# Fitting a minibinder to a bacterial DUF3037 protein

A protein surface that mixes oily and charged side chains poses a chemical problem. A binder gains by shielding hydrophobic groups from water, but pays for any polar group it buries without a partner. The site considered here, on a bacterial DUF3037 domain-containing protein, is such a mixture, spread mostly over helices and loops.

Target sequence: MHTNASFDYAVLRVVPRVERGEFINVGVILLCREKRFLGAKVHVDEQRLRALWPQLDLDAIREHIEAVNRICTGDESAGPIAKLSQSERFHWLTSPRSTVMQTSPVHTGLCTETEALLDRLYHQLVG

Starting minibinder, 63 residues long: RPYYFTEEEVRALIPFVLKLAGDDLDDIRRFVKSYIKLDALEGYTDEDIEEAARLFLKFVREQ

In silico complex, binder last:
């Protein structure tokens, strides 16, 4: 019998002009404590992003996305943040920001398979 | 254009500042530099970092 586990997720957003508050969803970050899972699925749709703001620095966006992935895995190249627990790293990633890369509020639900859930959330909310 | 930390943002980061830097201004300054780099924030001068570090220190002392 499979037991549902509680999960938290947030949508990763690009906000090209912070003062305008307009955004495009580019990914999902998912935490499931019971399954020791912290992961993200992200895709940069250059055409959509440039349609919103032609001057957007896509190289900076891609660099930030790589940092998100490193923080999710706890890779040493994430620096001091890598020493924090998965839960703490998720909280870091979803902290309020007034920057080009932001997240949605955190949402909670139940799941049995984390990677399948991440894939479904990504396709429903991003792509 | 410098990014200015809002009060909400500072308060959200205080648990991380306490854990990673404590109440020492030099350590908090290093935390702010690391935060800026990890989030790919650009345009910060050394003066902006110093100002942010002092703001974080103020909130840390309120704990």
């Amino acid at each position: 019998m499979h037991t549902n586990a509680s999960f938290d997720y947030a949508v990763l957003r690009v906000v090209p002009r912070v003062e305008r508050g307009e955004f495009i969803n580019v990914g999902v970050i998912l935490l499931c404590r019971e399954k020791r899972f912290l992961g993200a699925k992200v895709h940069v749709d250059e055409q959509r992003l440039r349609a919103l703001w032609p001057q957007l620095d896509l190289d900076a966006i891609r660099e930030h996305i790589e940092a998100v992935n490193r923080i999710c895995t706890g890779d040493e190249s994430a620096g001091p943040i890598a020493k924090l627990s998965q839960s703490e790293r998720f909280h870091w990633l979803t902290s309020p920001r007034s920057t080009v890369m932001q997240t949605s509020p955190v949402h909670t639900g139940l799941c049995t398979e984390t990677e399948a859930l991440l894939d479904r959330l990504y396709h429903q909310l991003v792509g | 254009r410098p990014y200015y930390f809002t009060e909400e943002e500072v308060r959200a980061l205080i648990p991380f500042v306490l854990k990673l830097a404590g109440d020492d201004l030099d350590d908090i300054r290093r935390f702010v530099k690391s935060y800026i780099k990890l989030d790919a924030l650009e345009g910060y001068t050394d003066e902006d970092i110093e100002e942010a570090a002092r703001l974080f220190l103020k909130f840390v002392r309120e704990q």

All the structures and binding outcomes below come from computation, and none has been measured. A script chooses the mutations, and each candidate is built on the current lead, the best design so far, and compared with it.

## L13Q

L13 sits in the binder's first helix. The starting design has no reliable placement on the target, so the leucine's contacts are unknown.

The mutation is predicted to be advantageous, and this candidate becomes the current lead. Q13 hydrogen-bonds to target W92 and S95. Its amide can make directional bonds that leucine cannot, which may help settle the binder into one orientation.

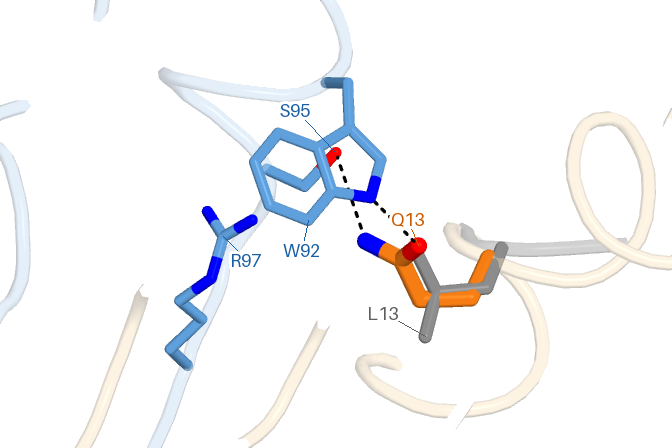
L13Q near target W92, S95 and R97, with the old side chain in gray, the new one in orange and target residues in blue. In every panel, a dashed line is a polar contact in that particular model; some don't hold up in repeat predictions, and the text doesn't count them.

## D39Y

D39, in the binder's second helix, lies against target R97 and T99. It forms a salt bridge with the arginine and a backbone hydrogen bond to the threonine.

With tyrosine here, the design is predicted to bind worse. No dependable complex emerges, so the cause is uncertain, though tyrosine gives up the charge that paired with R97.

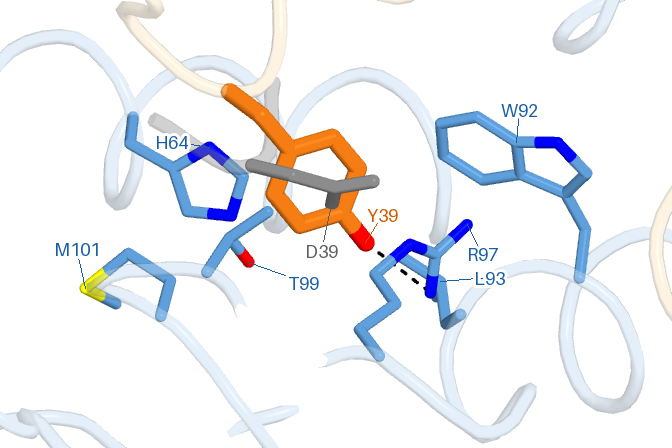
D39Y among target H64, W92, L93, R97, T99 and M101.

## D39G

The same aspartate, partner of target R97 and T99, now becomes glycine.

This is a predicted loss, and the lead keeps D39. The binder's position is again unresolved. Glycine removes the salt bridge, offers no side chain in exchange and tends to loosen helices, any of which could contribute.

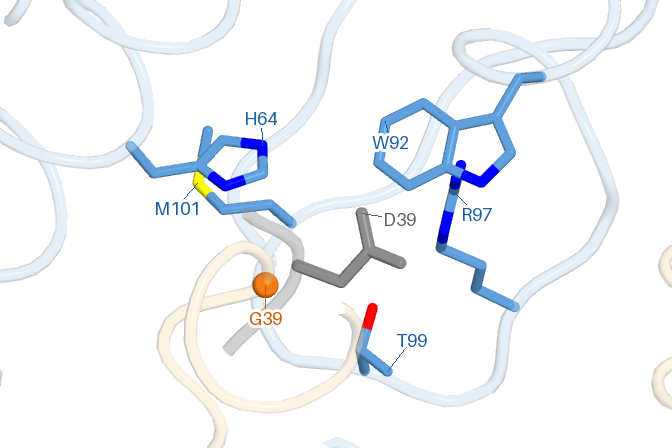
D39G with target H64, W92, R97, T99 and M101.

## D39F + L55Q

Phenylalanine replaces D39 and its charge pairing with target R97. In the binder's third helix, L55, which has no lasting target contact, becomes glutamine.

The modelled interface improves, and both mutations carry forward. F39 rests against target H64 and W92, while Q55 stays out of the interface. Neighboring contacts rearrange: binder Y35 gains a hydrogen bond to target R97, and binder Y3 reaches target T99. Aromatic packing plausibly outweighs the lost salt bridge, although the two mutations' contributions cannot be separated.

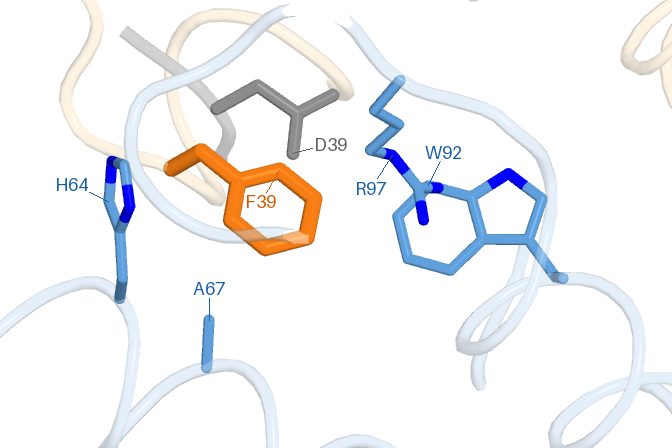
D39F near target H64, A67, W92 and R97, with the old binder overlaid on the new pose.

## E9F

E9, in the binder's first helix, touches target R97 and S98 and hydrogen-bonds to the serine, including its backbone.

Phenylalanine is predicted to be severely damaging, so the lead stands. The candidate finds no convincing binding position. A phenyl ring cannot replace glutamate's hydrogen bonds, which probably makes it a poor match for this polar loop.

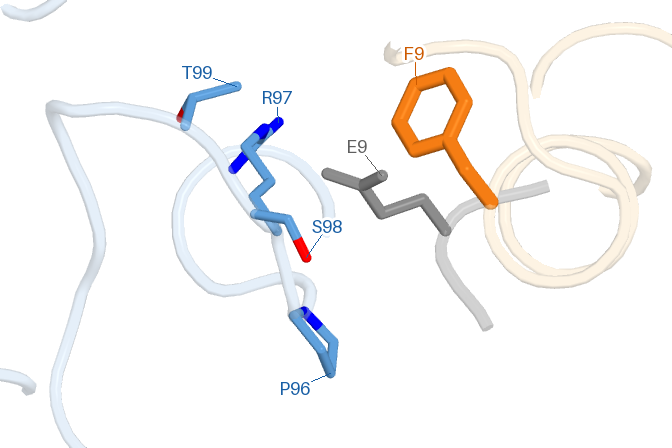
E9F beside target P96, R97, S98 and T99.

## L38T

In the binder's second helix, L38 nestles against target I71, A78 and W92. Threonine is shorter and carries a hydroxyl.

The result is a large predicted gain and a new lead. T38 keeps the W92 contact, meets target A67 and makes a backbone hydrogen bond to target H64. Binder S34 also gains a hydrogen bond to the backbone of target A78. The smaller side chain may let the whole helix seat more closely.

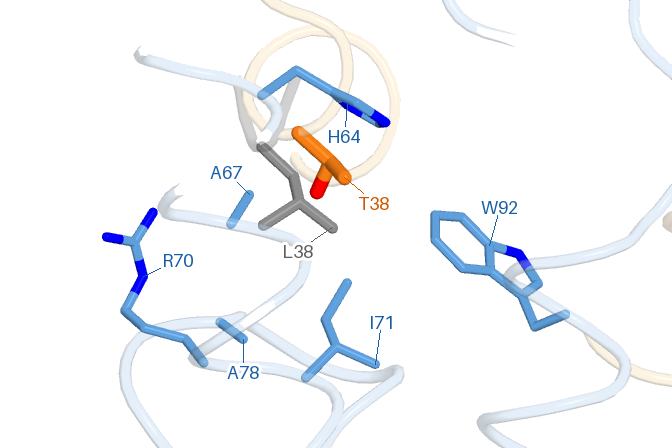
L38T among target H64, A67, I71, A78 and W92.

## F16L + K19Q

Both positions lie in the binder's first helix. F16 covers target L84, H91 and W92, while K19 lies along target L84 and forms a salt bridge with target E88.

The modelled interface deteriorates sharply, and the pair is dropped. L16 retains L84 and W92 but misses H91, and Q19 only grazes the lysine's former partners. Reduced packing and the missing charge pair could both be responsible.

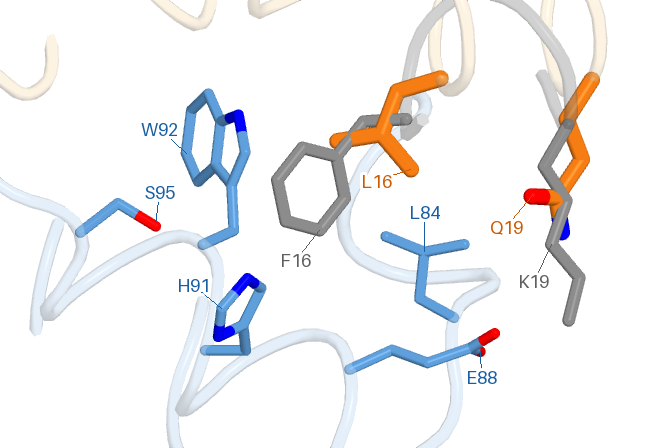
F16L + K19Q with target L84, E88, H91 and W92.

## F16L + T38K

Leucine again replaces the ring that meets target L84, H91 and W92. Alongside it, lysine replaces T38, which contacts target H64, A67 and W92.

This candidate is predicted to bind much worse and is set aside. It yields no trustworthy pose to inspect. A long, charged lysine may fit badly where threonine sits, but F16L could also account for the loss.

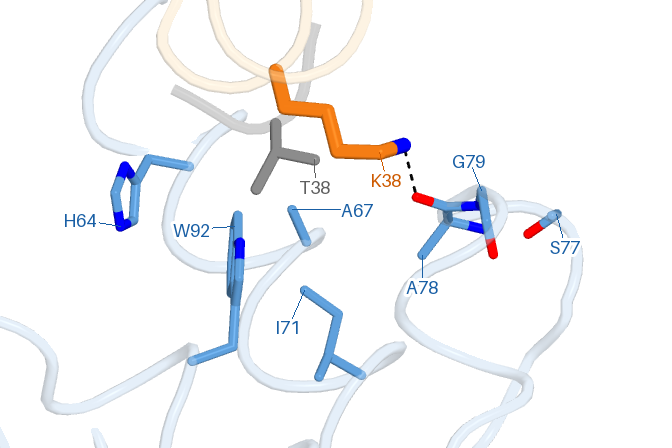
T38K near target H64, A67, I71, A78 and W92.

## E9D + F16L

E9, which touches target R97 and bonds to the backbone of target S98, is shortened by one carbon. F16, against target L84, H91 and W92, becomes leucine.

A large predicted loss leaves the lead unchanged. D9 has no persistent target contact, and L16 again misses H91. Aspartate preserves the charge but apparently lacks the reach. Since F16L appears only in combinations, its own cost is unknown.

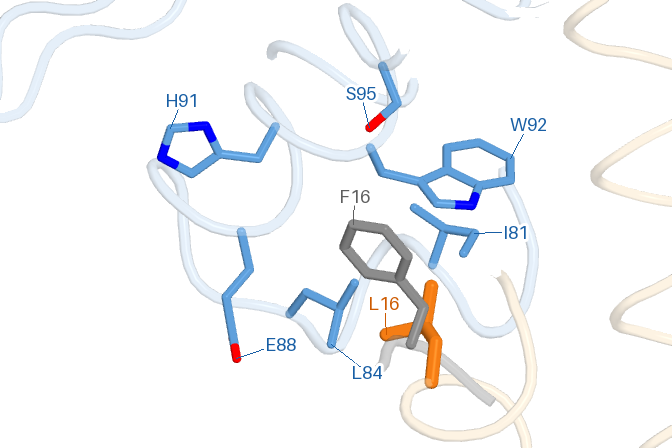
F16L beside target I81, L84, H91 and W92.

## Y3T + K19S

Y3, in the binder's opening loop, leans on target S98 and T99 and hydrogen-bonds to the S98 backbone. Binder K19 touches target L84 and pairs with target E88.

Together the mutations are predicted to be highly damaging, and neither is kept. T3 loses steady contact with the target, and S19 only brushes L84 and E88. Both replacements seem too short to do their predecessors' work.

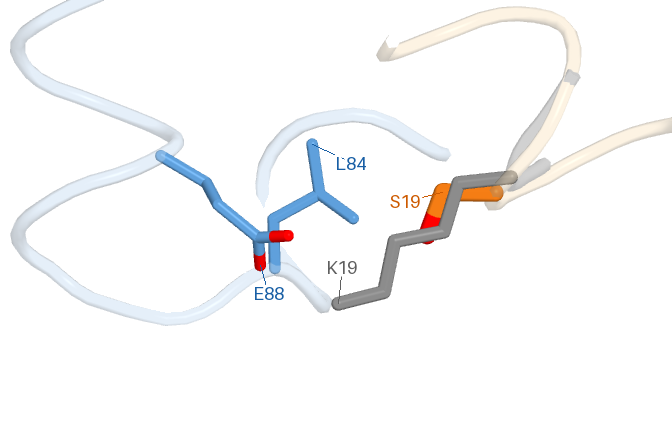
K19S with target L84 and E88.

## E9H + F39Y

Histidine replaces E9 beside target R97 and S98. Binder F39, surrounded by target H64, W92, R97 and T99, acquires a hydroxyl.

Predicted binding is far worse, and the lead holds. The binder cannot be placed with confidence, so contacts offer no explanation. Removing the carboxylate and adding a polar group to a packed ring are both possible costs.

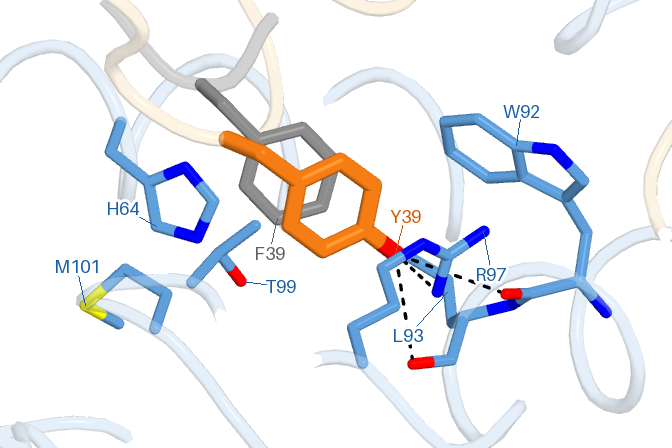
F39Y among target H64, W92, L93, R97, T99 and M101.

## Y3Q + Q13I

This candidate changes Y3, which contacts target S98 and T99, and Q13, which hydrogen-bonds to target W92.

The modelled interface deteriorates greatly, so both original residues stay. Q3 makes only glancing contact with S98. I13 still touches W92, but its side chain cannot hydrogen-bond. That fits the earlier preference for glutamine over leucine, though losing the tyrosine may matter too.

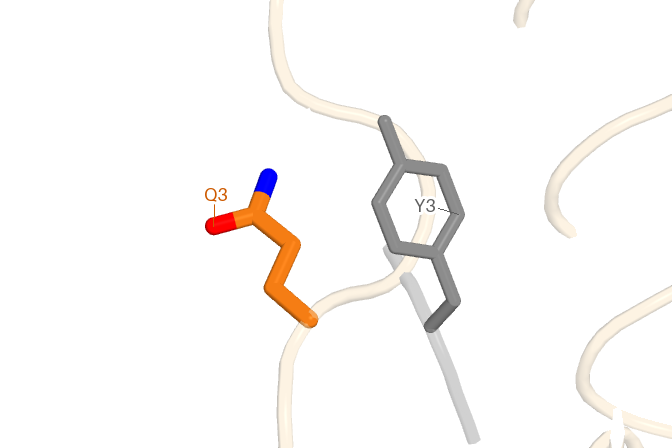
Y3Q with the old binder overlaid on the new pose and no target residue close enough to draw.

## S34A + L41I

S34, in the binder's second helix, touches target P80 and hydrogen-bonds to the backbone of target A78. L41, in the following loop, scarcely reaches target T99.

The pair is predicted to bind better and becomes the current lead. A34 fits against target P80 and I81, I41 settles onto T99, and binder F31 gains contact with target I81 and W92. Meanwhile, binder E9 loses its hold on target R97 and the S98 backbone. Improved nonpolar packing appears to outweigh the lost hydrogen bonds, with neither mutation tested alone.

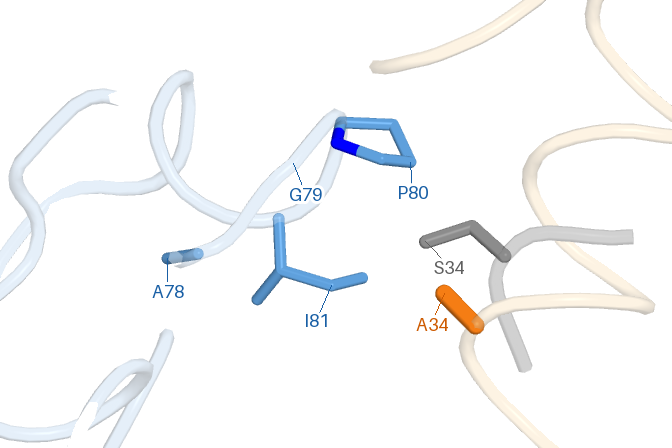
S34A beside target A78, G79, P80 and I81.

## E9N + L20F

In this lead, E9 only skims target S98. L20, farther along the binder's first helix, lies against target K83 and L84.

The outcome is a heavy predicted loss, and the candidate is discarded. N9 does hydrogen-bond to the S98 backbone, but F20 meets target P80 in place of the leucine's partners, and binder F16 loses L84. The bulkier ring may displace the helix, although the asparagine could share responsibility.

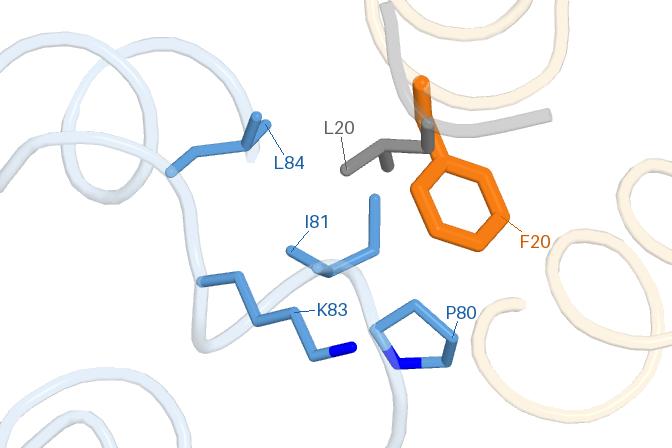
L20F near target P80, I81, K83 and L84.

## Y35M

Y35, in the binder's second helix, contacts target W92 and R97 and hydrogen-bonds to the arginine.

Methionine is predicted to be very damaging, so tyrosine stays. M35 keeps only W92, and renewed contacts from binder E9 to target R97 and S98 do not make up the difference. Tyrosine probably suits this spot because it combines a broad ring with a polar tip.

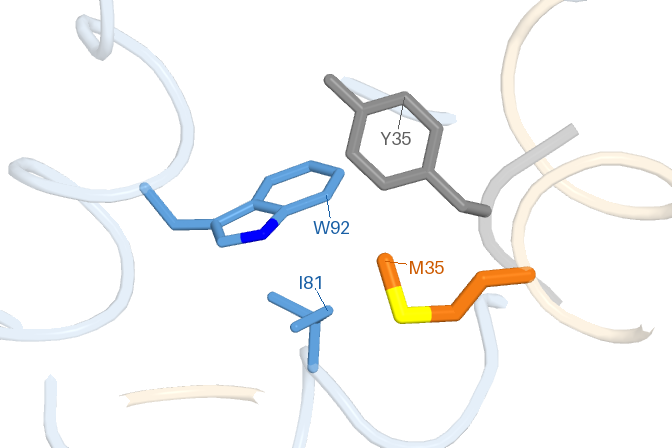
Y35M near target I81 and W92, with the old binder overlaid on the new pose.

## F16M

Binder F16 now rests on target L84 and W92. Methionine exchanges its ring for a flexible hydrophobic chain.

The modelled interface deteriorates, and the lead retains F16. M16 touches the same residues, so its partners alone do not explain the result. Nearby, binder K19 loses packing against target E88, and binder L20 against target K83, suggesting that the rigid ring helps position this helix.

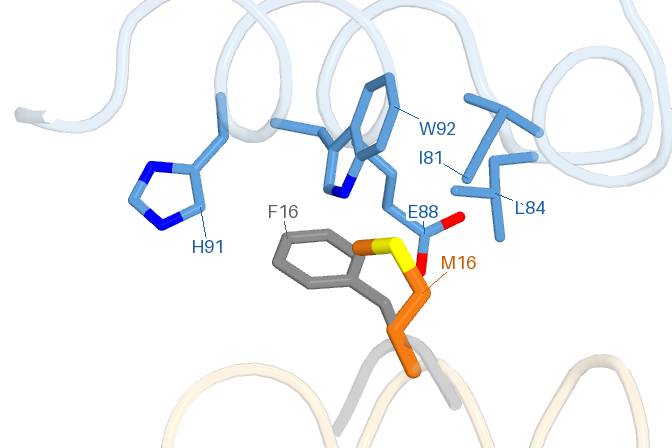
F16M with target I81, L84, E88, H91 and W92.

## F39W

Binder F39 sits among target W92, L93, R97 and T99, while its backbone hydrogen-bonds to the backbone of target V100 and M101. Tryptophan enlarges the ring system.

The predicted loss is large, and the mutation is rejected. No well-defined complex remains. The indole may be too big for the space, which could also disturb the backbone pairing.

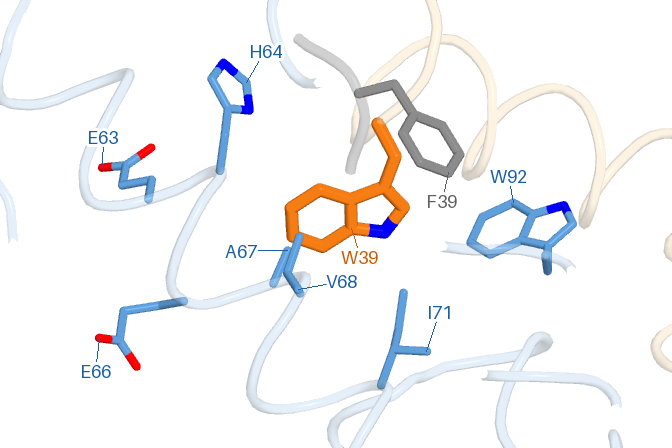
F39W overlaid on the earlier design's pose, near target H64, A67, V68, I71 and W92.

## F31Y + F39Y

Two phenylalanines in the binder's second helix each gain a hydroxyl. F31 contacts target I81 and W92, while F39 occupies the space by target W92, L93, R97 and T99.

This candidate is predicted to bind far worse, leaving the lead in place. Y31 hydrogen-bonds to W92, and Y39 to R97 and the L93 backbone, but position 39 loses its backbone pairing with target V100 and M101. The new bonds may not repay that loss or the cost of pulling hydroxyls out of water.

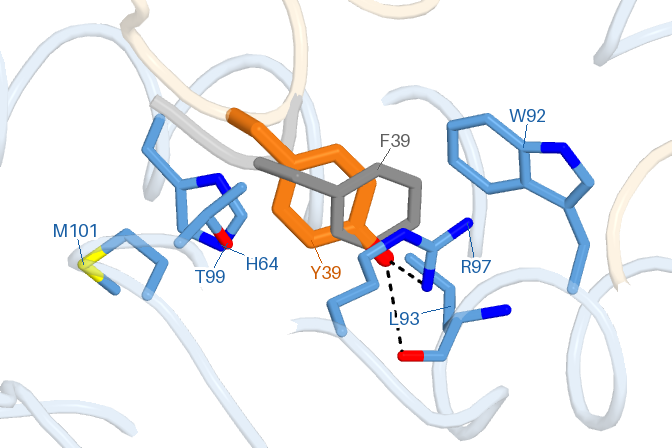
F39Y with target H64, W92, L93, R97, T99 and M101.

## The resulting design

The best design comes from the S34A + L41I candidate and carries L13Q + S34A + L38T + D39F + L41I + L55Q. It is predicted to bind far better than the start, with a confidently modelled interface.

Final sequence: RPYYFTEEEVRAQIPFVLKLAGDDLDDIRRFVKAYIKTFAIEGYTDEDIEEAARQFLKFVREQ

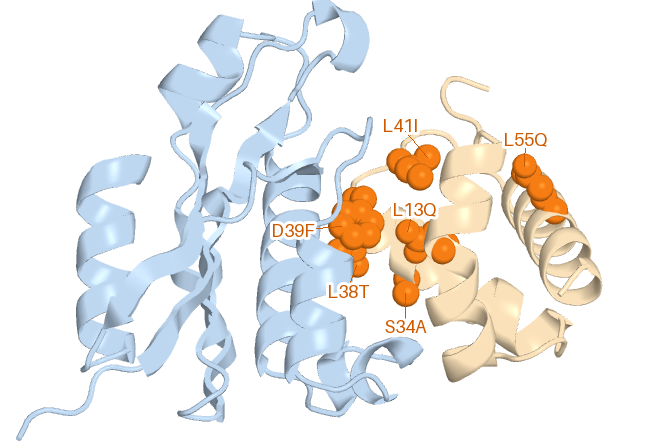
The whole final complex, with the target in pale blue, the binder in pale orange and side chains that differ from the start as orange spheres.

## What this target wants from a binder

The predictions favor surrounding target W92 with binder F16, F31, Y35, T38 and F39, while Q13 supplies a hydrogen bond. Among the residues tried, they prefer phenylalanine at binder positions 16 and 39, and at 35 a tyrosine that also bonds to target R97.

Small side chains appear to suit the second helix's close approach, with binder A34 against target P80 and I81, and binder T38 against target I71. Backbone hydrogen bonds link binder K37 to target H64 and binder F39 to target V100 and M101.

At the edges, the favored design pairs binder K19 with target E88, lays binder L20 against target K83 and L84, and covers target T99 with binder Y3 and I41. These preferences are less certain because they come from paired mutations.

The predictions argue against glycine, tyrosine or tryptophan at binder position 39, methionine at 16 or 35, phenylalanine at 9, and probably long side chains at 38. Overall, they favor snug packing with well-placed polar groups over extra hydrogen bonds that disturb the fit.